The binder covers a mostly helical surface of a luciferase domain-containing protein from Thermopolyspora flexuosa. Leucines, alanines and a phenylalanine make this surface largely hydrophobic, with serines and charged side chains among them.

Target sequence: MATPIRSPRNRMAPYVEQAIANLREWPDVRMREAGEDEVVFTAGGTPVVRLTRDGLAALHLTRPVIERLSGSLCASGLFLSLAEEGWVAMRVQTAADFDLLLALVSLAIKANM

The starting design is a 77-residue minibinder that meets the target mainly through its third and fourth helices: MKILEKLEKAFEAAEKKPNEETYERLIDIFEKYIQKYNSSNVKLVFEIFEEIFIDTKDKKEKKEFIQRFKYLIQLIV

The predicted pose of the binder on its target:
Amino acid sequence: MATPIRSPRNRMAPYVEQAIANLREWPDVRMREAGEDEVVFTAGGTPVVRLTRDGLAALHLTRPVIERLSGSLCASGLFLSLAEEGWVAMRVQTAADFDLLLALVSLAIKANM
Amino acid sequence: MKILEKLEKAFEAAEKKPNEETYERLIDIFEKYIQKYNSSNVKLVFEIFEEIFIDTKDKKEKKEFIQRFKYLIQLIV
């Protein structure tokens, strides 16, 4: 039985909490709590993603990567702003947002190696 | 629909036989899908994939990235 069974009464965890649970298992990153509402993951001591419990994620893509991807980042409509140099911010509201977030963390890790 | 099946099979082939031939075919089909459907979300995913894949030399890491992107594509299309 490989097919998932959908339960109508299961409570869905917030996608940010799912992301935290997933990223804790990644060998390339270390988790740090930053206050009561924020979690930061670092790669080699460098912050690569910041997650807030209200569903925001900030990703350290670096300026060169953002410049190369800027057209697609803007066209997607998923990103709130480039609030800091080298960082992008997105709201994590859907399963697709969650999987995109994980892909972007992989990119942030590579960009900061 | 037919091009999506080709894309999924190209991911599976690259997963099973990780070499330059399967990777080049995957990229070719990925690009054709984007051109046919003009999907900005799939285009973003492809560009993220290219950024990661080009800089990844380890075959084990490449295989893991292929598996992740196969799943991501299935969710957004």
């Amino acid at each position: 039985m490989a097919t998932p069974i959908r339960s109508p009464r299961n409570r869905m965890a917030p996608y940010v909490e799912q992301a935290i649970a997933n990223l804790r298992e990644w060998p390339d990153v270390r988790m740090r709590e930053a206050g009561e509402d924020e979690v930061v993951f670092t790669a080699g001591g460098t912050p690569v993603v910041r997650l807030t419990r209200d569903g925001l994620a900030a990703l350290h893509l670096t300026r060169p990567v953002i410049e190369r991807l800027s057209g697609s980042l803007c066209a997607s409509g998923l990103f709130l702003s480039l609030a800091e140099e080298g960082w992008v911010a997105m709201r994590v509201q859907t399963a697709a947002d969650f999987d995109l977030l994980l892909a972007l963390v992989s990119l942030a890790i590579k960009a900061n190696m | 629909m037919k091009i999506l099946e080709k894309l999924e099979k190209a991911f599976e082939a690259a997963e099973k036989k990780p070499n330059e031939e399967t990777y080049e075919r995957l990229i070719d089909i990925f690009e054709k899908y984007i051109q046919k459907y003009n999907s900005s979300n799939v285009k973003l995913v492809f560009e993220i994939f290219e950024e990661i894949f080009i800089d990844t030399k380890d075959k084990k890491e490449k295989k893991e990235f292929i598996q992740r992107f196969k799943y991501l594509i299935q969710l957004i299309v």

All structures and outcomes here are computed rather than measured, with binding predicted from a model's score for the interface. Each design is made from and compared with the template, the best design so far.

## Design 1: Tyr71→Ala

Binder Tyr71, on helix 4, rests against target Asp99. With alanine there, the design is inferior by the score and is dropped. Ala71 has no steady target contact, and binder Leu72 loses target Leu100, which suggests that the ring both adds contact and helps seat its neighbour.

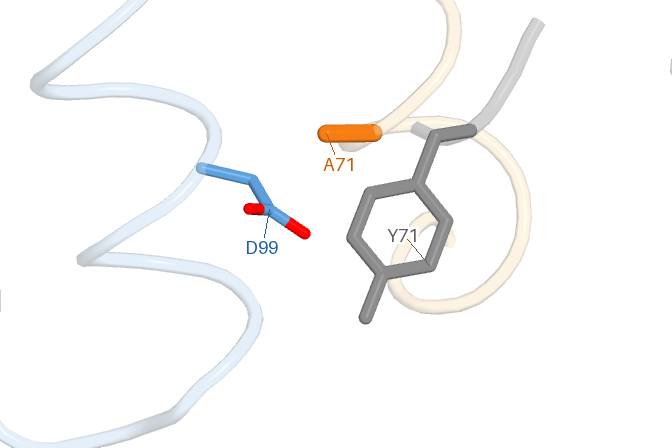
Tyr71→Ala beside target Asp99, with the old side chain gray, the new one orange and the target blue. The close-ups each come from a single predicted structure, whose polar contacts are dashed; the text goes by what most predictions agree on, which may be fewer bonds.

## Design 2: Ser40→Pro, Glu47→Asp, Arg68→His

Binder Ser40 touches target Ala75, Glu47 touches target Leu69 and hydrogen-bonds to target Ser72, and the binder's Arg68 lies against target Trp26. The design is far superior by the score and becomes the template.

Pro40 and Asp47 keep the old contacts, while His68 hydrogen-bonds to the backbone of target Asp99 and meets target Leu102 and Ala103. The compact ring may fit this helix better than a long arginine, though none of the changes is tested alone.

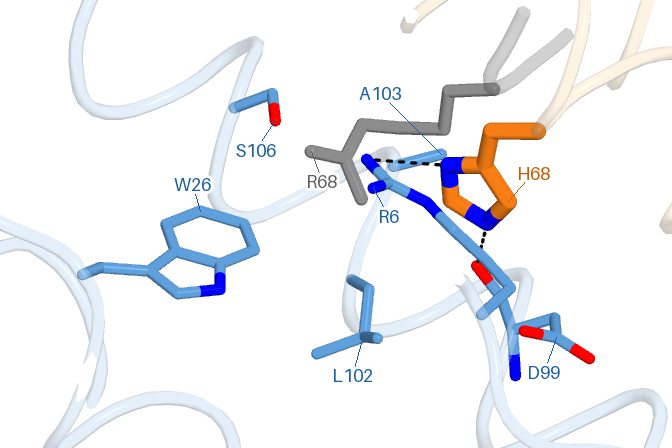
Arg68→His among target Trp26, Asp99, Leu102 and Ala103.

## Design 3: Ile48→Val, Ile52→Leu, Leu75→Gln

Binder Ile48 touches target Ala103, Leu104 and Leu107; Ile52 touches target Ser106 and Leu107; and Leu75 touches target Ala96 and Asp99. By the score the result is superior, so all three changes carry forward.

Val48 keeps only target Leu104, Gln75 keeps target Ala96, and Leu52 adds target Lys110. Binder Glu61 also gains contacts at the target's N-terminus. The reshaped hydrophobic side chains may let helix 3 settle more comfortably.

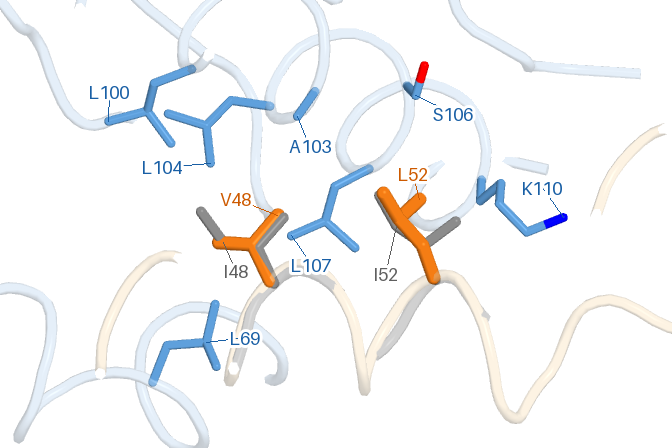
Ile48→Val and Ile52→Leu against target Ala103, Leu104, Ser106, Leu107 and Lys110.

## Design 4: Leu44→Phe, Glu61→Arg, Phe69→Arg

Binder Leu44 sits among target Ser72, Leu73, Ser76 and Phe79. Glu61 contacts the target's N-terminus and forms a salt bridge with target Lys110, and Phe69 covers target Ala103. This combination is far inferior by the score, and the template stays.

Phe44 reaches additional target leucines, Arg61 pairs with target Asp28 instead, and Arg69 has no steady partner. The binder shifts, losing hydrogen bonds from its Thr56 and His68. Added bulk, reversed charge and lost hydrophobic cover could each contribute.

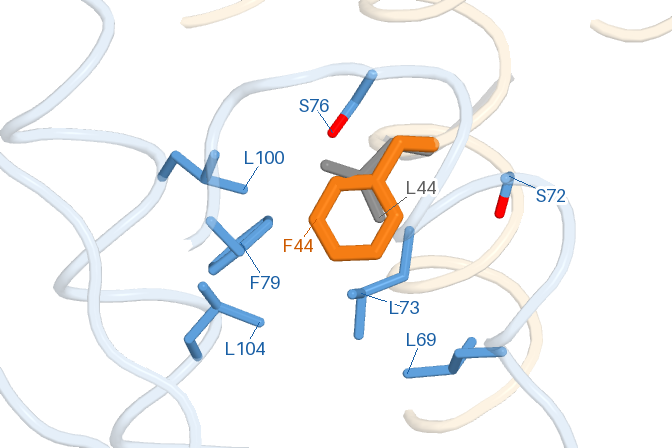
Leu44→Phe among target Leu69, Ser72, Leu73, Phe79, Leu100 and Leu104.

## Design 5: Asp58→Ser, Phe69→Leu, Leu72→Phe

Binder Asp58, in a loop, has no steady target contact. Phe69 touches target Ala103, and Leu72 touches target Asp99 and Leu100. The design proves far inferior by the score and is set aside.

Neither Ser58 nor Leu69 holds a target contact, and Phe72 keeps only target Asp99. Swapping the aromatic and aliphatic side chains preserves hydrophobicity but probably spoils the fit.

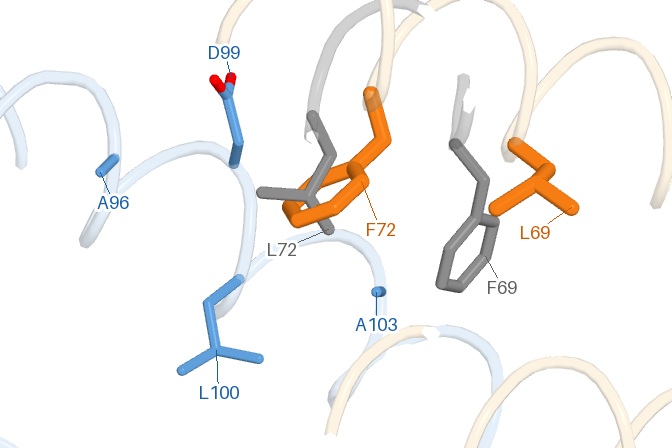
Leu72→Phe and Phe69→Leu near target Ala96, Asp99, Leu100 and Ala103.

## Design 6: Asp47→Tyr, Leu52→Tyr, Phe65→Ile

Binder Asp47 hydrogen-bonds to target Ser72; Leu52 touches target Ser106, Leu107 and Lys110; and Phe65 touches target Thr3, Pro4, Ser106 and Lys110. The template remains far superior by the score.

Tyr47 loses the hydrogen bond, Tyr52 loses target Leu107, and Ile65 makes no lasting contact. The tyrosines may be too large for their sites, and isoleucine too short to replace the ring.

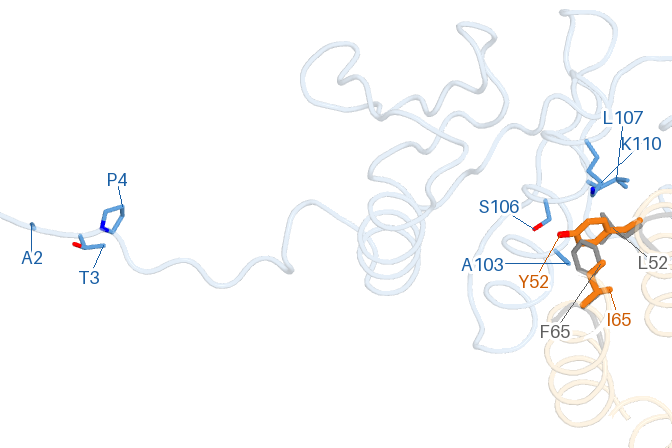
Leu52→Tyr and Phe65→Ile near target Thr3, Pro4, Ser106, Leu107 and Lys110.

## Design 7: Lys43→Phe, Glu61→Ser, Phe65→Tyr

Binder Lys43 grazes target Ser72, while Glu61 and Phe65 both reach the target's N-terminal segment and its Lys110. Far inferior by the score, this design is discarded.

Phe43 stays marginal, Ser61 loses the salt bridge and its other contacts, and Tyr65 only brushes target Ser106. Losing the charge pair is a plausible cost, and the tyrosine hydroxyl may also fit poorly.

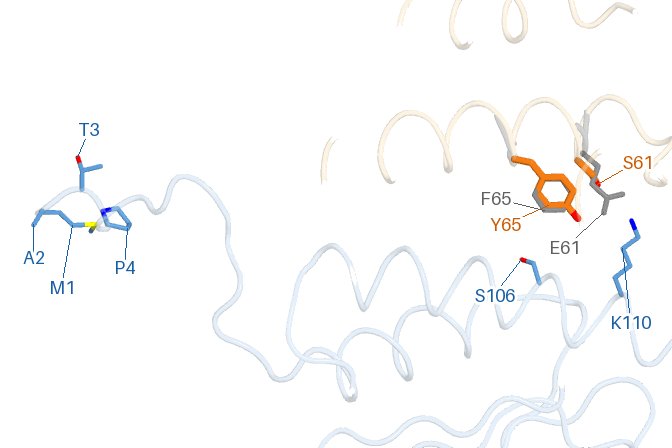
Glu61→Ser and Phe65→Tyr near target Met1 to Pro4, Ser106 and Lys110.

## Design 8: Lys43→Leu, Asp47→Ala, Leu52→His

Binder Lys43 brushes target Ser72, Asp47 hydrogen-bonds to it, and Leu52 lies against target Ser106, Leu107 and Lys110. The outcome is far inferior by the score, leaving the template in place.

The model cannot place this binder reliably, so no new contacts can be read. Removing a hydrogen bond while putting a polar ring at a hydrophobic contact may be responsible.

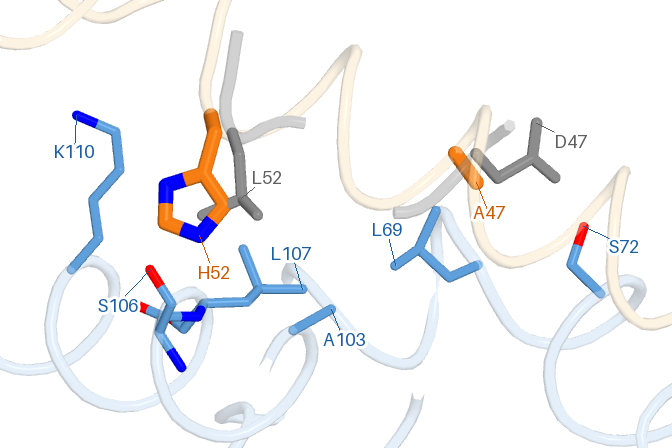
Leu52→His and Asp47→Ala with target Ser72, Ser106, Leu107 and Lys110.

## Design 9: Thr56→Val, Glu61→Asp, Tyr71→Gly

Binder Thr56 and Glu61 hold target Lys110 by a hydrogen bond and a salt bridge, and Tyr71 touches target Arg6 in this template. By the score the design is far inferior, and it is not kept.

Val56 and Asp61 lose their contacts, although binder Asp55 picks up the lysine, and Gly71 scarcely reaches target Asp99. Valine lacks the hydroxyl, aspartate may be too short, and glycine may loosen helix 4.

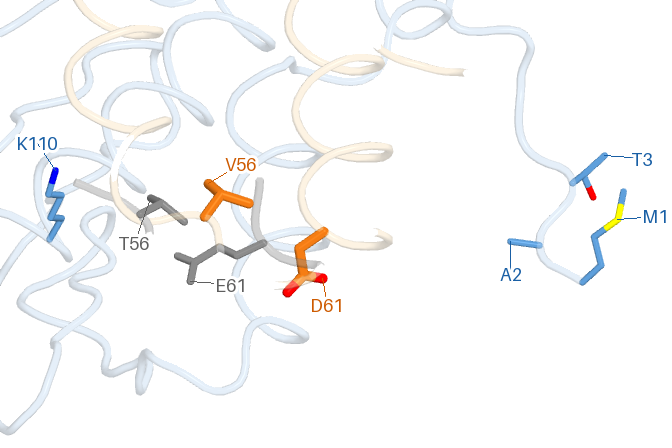
Glu61→Asp and Thr56→Val near target Met1, Ala2, Thr3 and Lys110.

## Design 10: Leu44→Ala, Glu51→Arg, Glu64→Asn

Binder Leu44 fills the patch around target Leu73 and Phe79. Glu51 forms a salt bridge with target Arg68 and touches target Leu69 and Leu107, and Glu64 hydrogen-bonds to target Thr3. These changes are far inferior by the score and are dropped.

The predicted placement is too uncertain to show contacts. Alanine probably leaves a hydrophobic gap, and Arg51 would face a like charge.

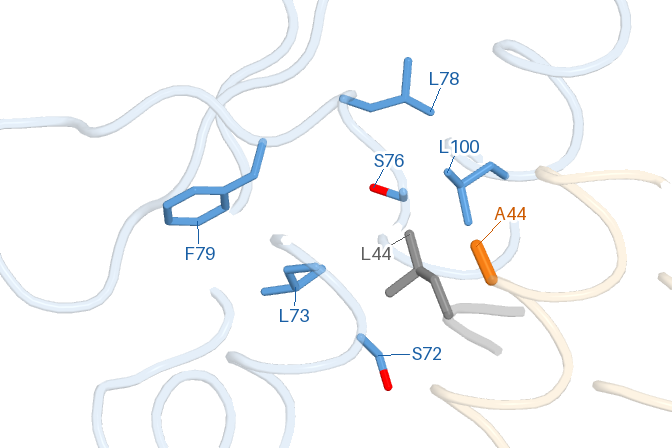
Leu44→Ala with target Ser72, Leu73, Ser76 and Phe79.

## Design 11: Glu51→Ala, Thr56→Asp, Glu64→Phe

Binder Glu51 pairs with target Arg68, while Thr56 and Glu64 hydrogen-bond to target Lys110 and Thr3, respectively. The template holds, as this design is far inferior by the score.

Ala51 keeps only target Leu107, Asp56 finds no steady partner, and Phe64 meets target Trp26. Binder His68 also loses its hydrogen bond to the target backbone. The new aromatic contact apparently cannot offset the lost polar ones.

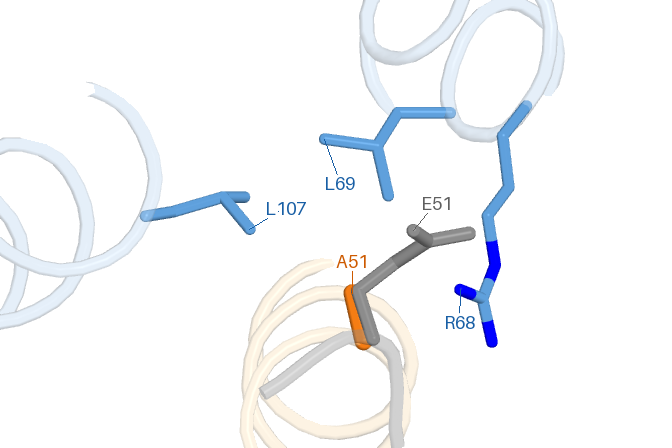
Glu51→Ala beside target Arg68, Leu69 and Leu107.

## Design 12: Asn41→Phe

Binder Asn41, early in helix 3, only skims target Ser76 and Leu78. Phenylalanine here is superior by the score and enters the template.

The ring lies against target Leu78, Ala96 and Leu100, and binder Leu44 now reaches target Leu100 too. This single change earns the credit, probably by covering hydrophobic surface that the small polar asparagine leaves open.

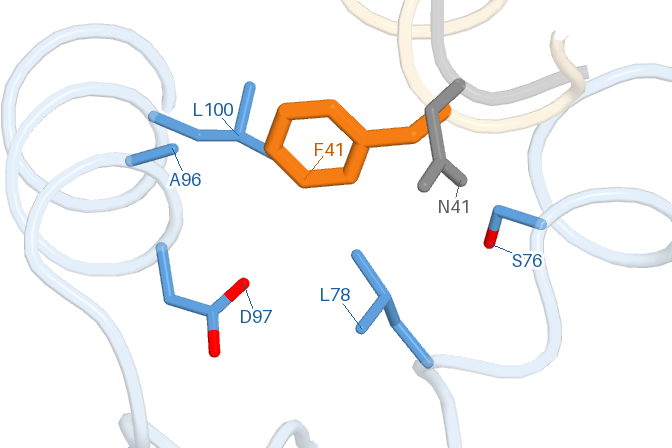
Asn41→Phe among target Ser76, Leu78, Ala96, Asp97 and Leu100.

## Design 13: Asp55→Leu, Glu64→Met, Ile76→Leu

Binder Asp55 has no steady target contact, Glu64 hydrogen-bonds to target Thr3, and Ile76 grazes target Ala96. The design comes out inferior by the score and is not carried forward.

Leu55 rests on target Lys110, Met64 has no lasting contact, and Leu76 remains peripheral. Binder Glu61 and Phe65 also lose contacts with the target's N-terminal segment, which may outweigh the gain at the lysine.

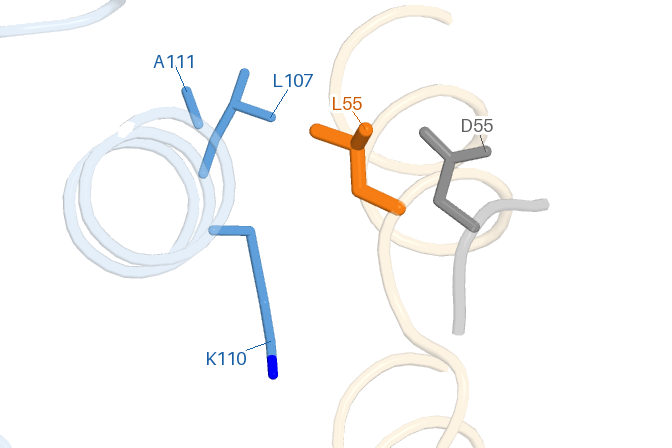
Asp55→Leu near target Leu107, Lys110 and Ala111.

## Design 14: Val45→Met, Leu52→Ile, His68→Ser

Binder Val45 brushes target Leu100, and Leu52 touches target Ser106 and Leu107. His68 touches target Pro4, Asp99 and Leu102, hydrogen-bonding to the target's Arg6 and Asp99 backbone. The result is far inferior by the score, so the template stands.

Met45 reaches target Leu100 and Ala103, Ile52 keeps the leucine's partners, and Ser68 holds none of the histidine's. That loss is the likeliest cause, though it is not isolated.

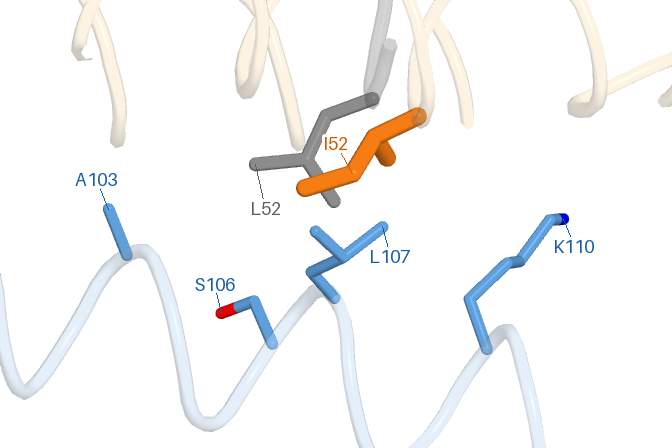
Leu52→Ile beside target Ala103, Ser106, Leu107 and Lys110.

## Design 15: Ile34→Ala, Val45→Ala, Asp55→Leu

Binder Ile34, on helix 2, and Asp55 have no steady target contacts, and Val45 just reaches target Leu100. Superior by the score, this design becomes the template.

Ala34 stays off the interface and Ala45 stays marginal. Binder Leu55 and Thr56 lie against target Lys110, and Phe41 adds target Asp97, though Glu61 comes near the like-charged target Asp28. Leucine may suit the lysine's hydrocarbon stem, but it also appears in the inferior design 13, so the accompanying changes evidently matter.

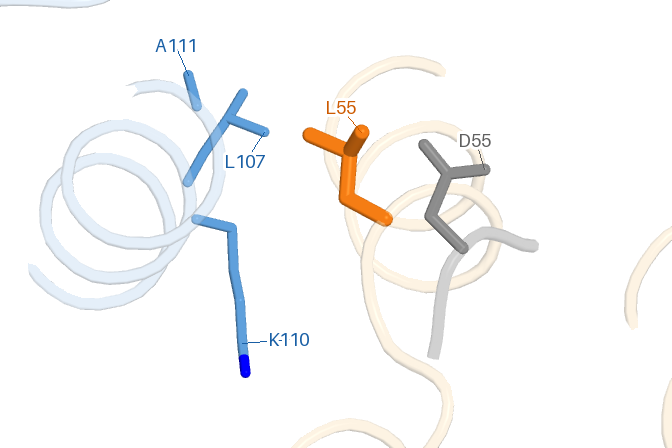
Asp55→Leu with target Leu107, Lys110 and Ala111.

## Design 16: Ile29→Glu

Binder Ile29, on helix 2, makes no steady contact with the target. By the score the design is about level with the template, which is retained. Glu29 makes no such contact either, consistent with a position outside the interface.

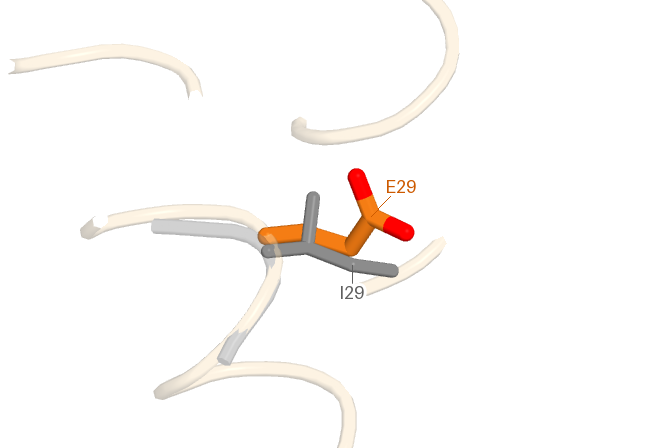
Ile29→Glu, with no target residue close enough to draw.

## Design 17: Ala45→Met, Asp47→Pro, Leu72→Asp

Binder Ala45 skims target Leu100, Asp47 hydrogen-bonds to target Ser72, and Leu72 touches target Asp99 and Leu100. This set is far inferior by the score and is dropped.

Met45 meets target Leu100 and Ala103, Pro47 touches target Ser72 without the hydrogen bond, and Asp72 sits against target Asp99. Binder Pro40 and Phe41 also lose contacts. Repulsion between the aspartates and a proline within helix 3 are both likely costs.

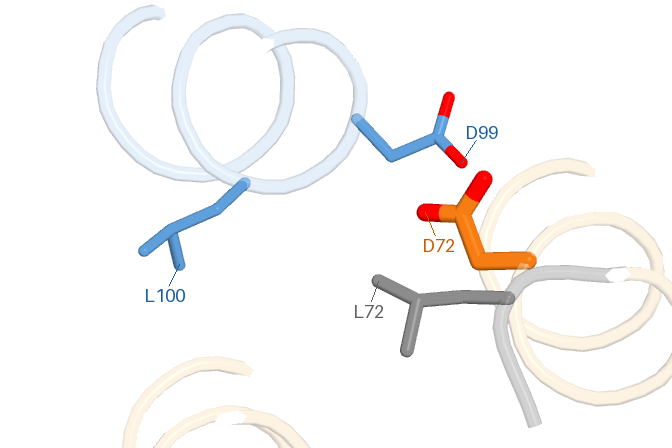
Leu72→Asp beside target Asp99 and Leu100.

## The best design

Design 15 is the best overall, far superior to the start by the score and with a confidently predicted interface. It combines the changes of designs 2, 3, 12 and 15.

Final sequence: MKILEKLEKAFEAAEKKPNEETYERLIDIFEKYAQKYNSPFVKLAFDVFEELFILTKDKKEKKEFIQHFKYLIQQIV

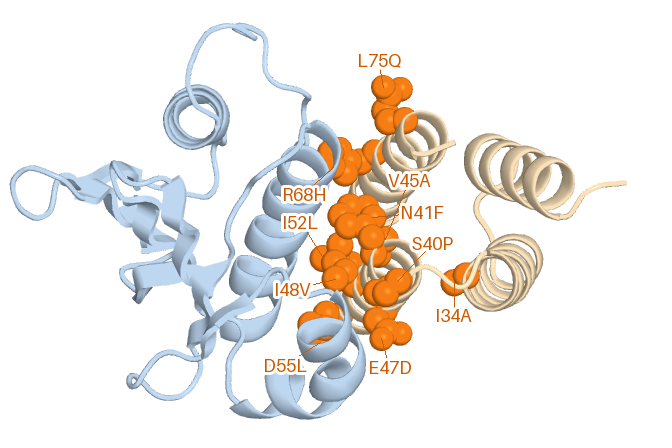
The whole final complex, with the target pale blue, the binder pale orange and side chains that differ from the start as orange spheres.

## What this target wants

The predictions favor a hydrophobic stripe along binder helix 3: Phe41 over target Leu78, Ala96 and Leu100, Leu44 against target Leu73 and Phe79, and medium-sized aliphatic side chains at 48 and 52 along target Leu104 and Leu107. On helix 4 they favor Phe65 at target Ser106, Phe69 at target Ala103, Tyr71 at target Asp99 and Leu72 at target Leu100. Of these, only Phe41 and Tyr71 are supported by single changes.

Around this core, the favored polar contacts are binder Asp47 with target Ser72, Glu51 with target Arg68, His68 with the backbone of target Asp99, and Glu61 with target Lys110, which binder Leu55 and Thr56 also flank.

Predicted binding falls in designs that remove these polar partners, put charge at binder positions 69 or 72, shrink Leu44 or the helix 4 rings, or replace the leucines at 44, 52 or 72 with aromatics. Most of those changes are tested in groups, so they are patterns to avoid rather than separately established faults.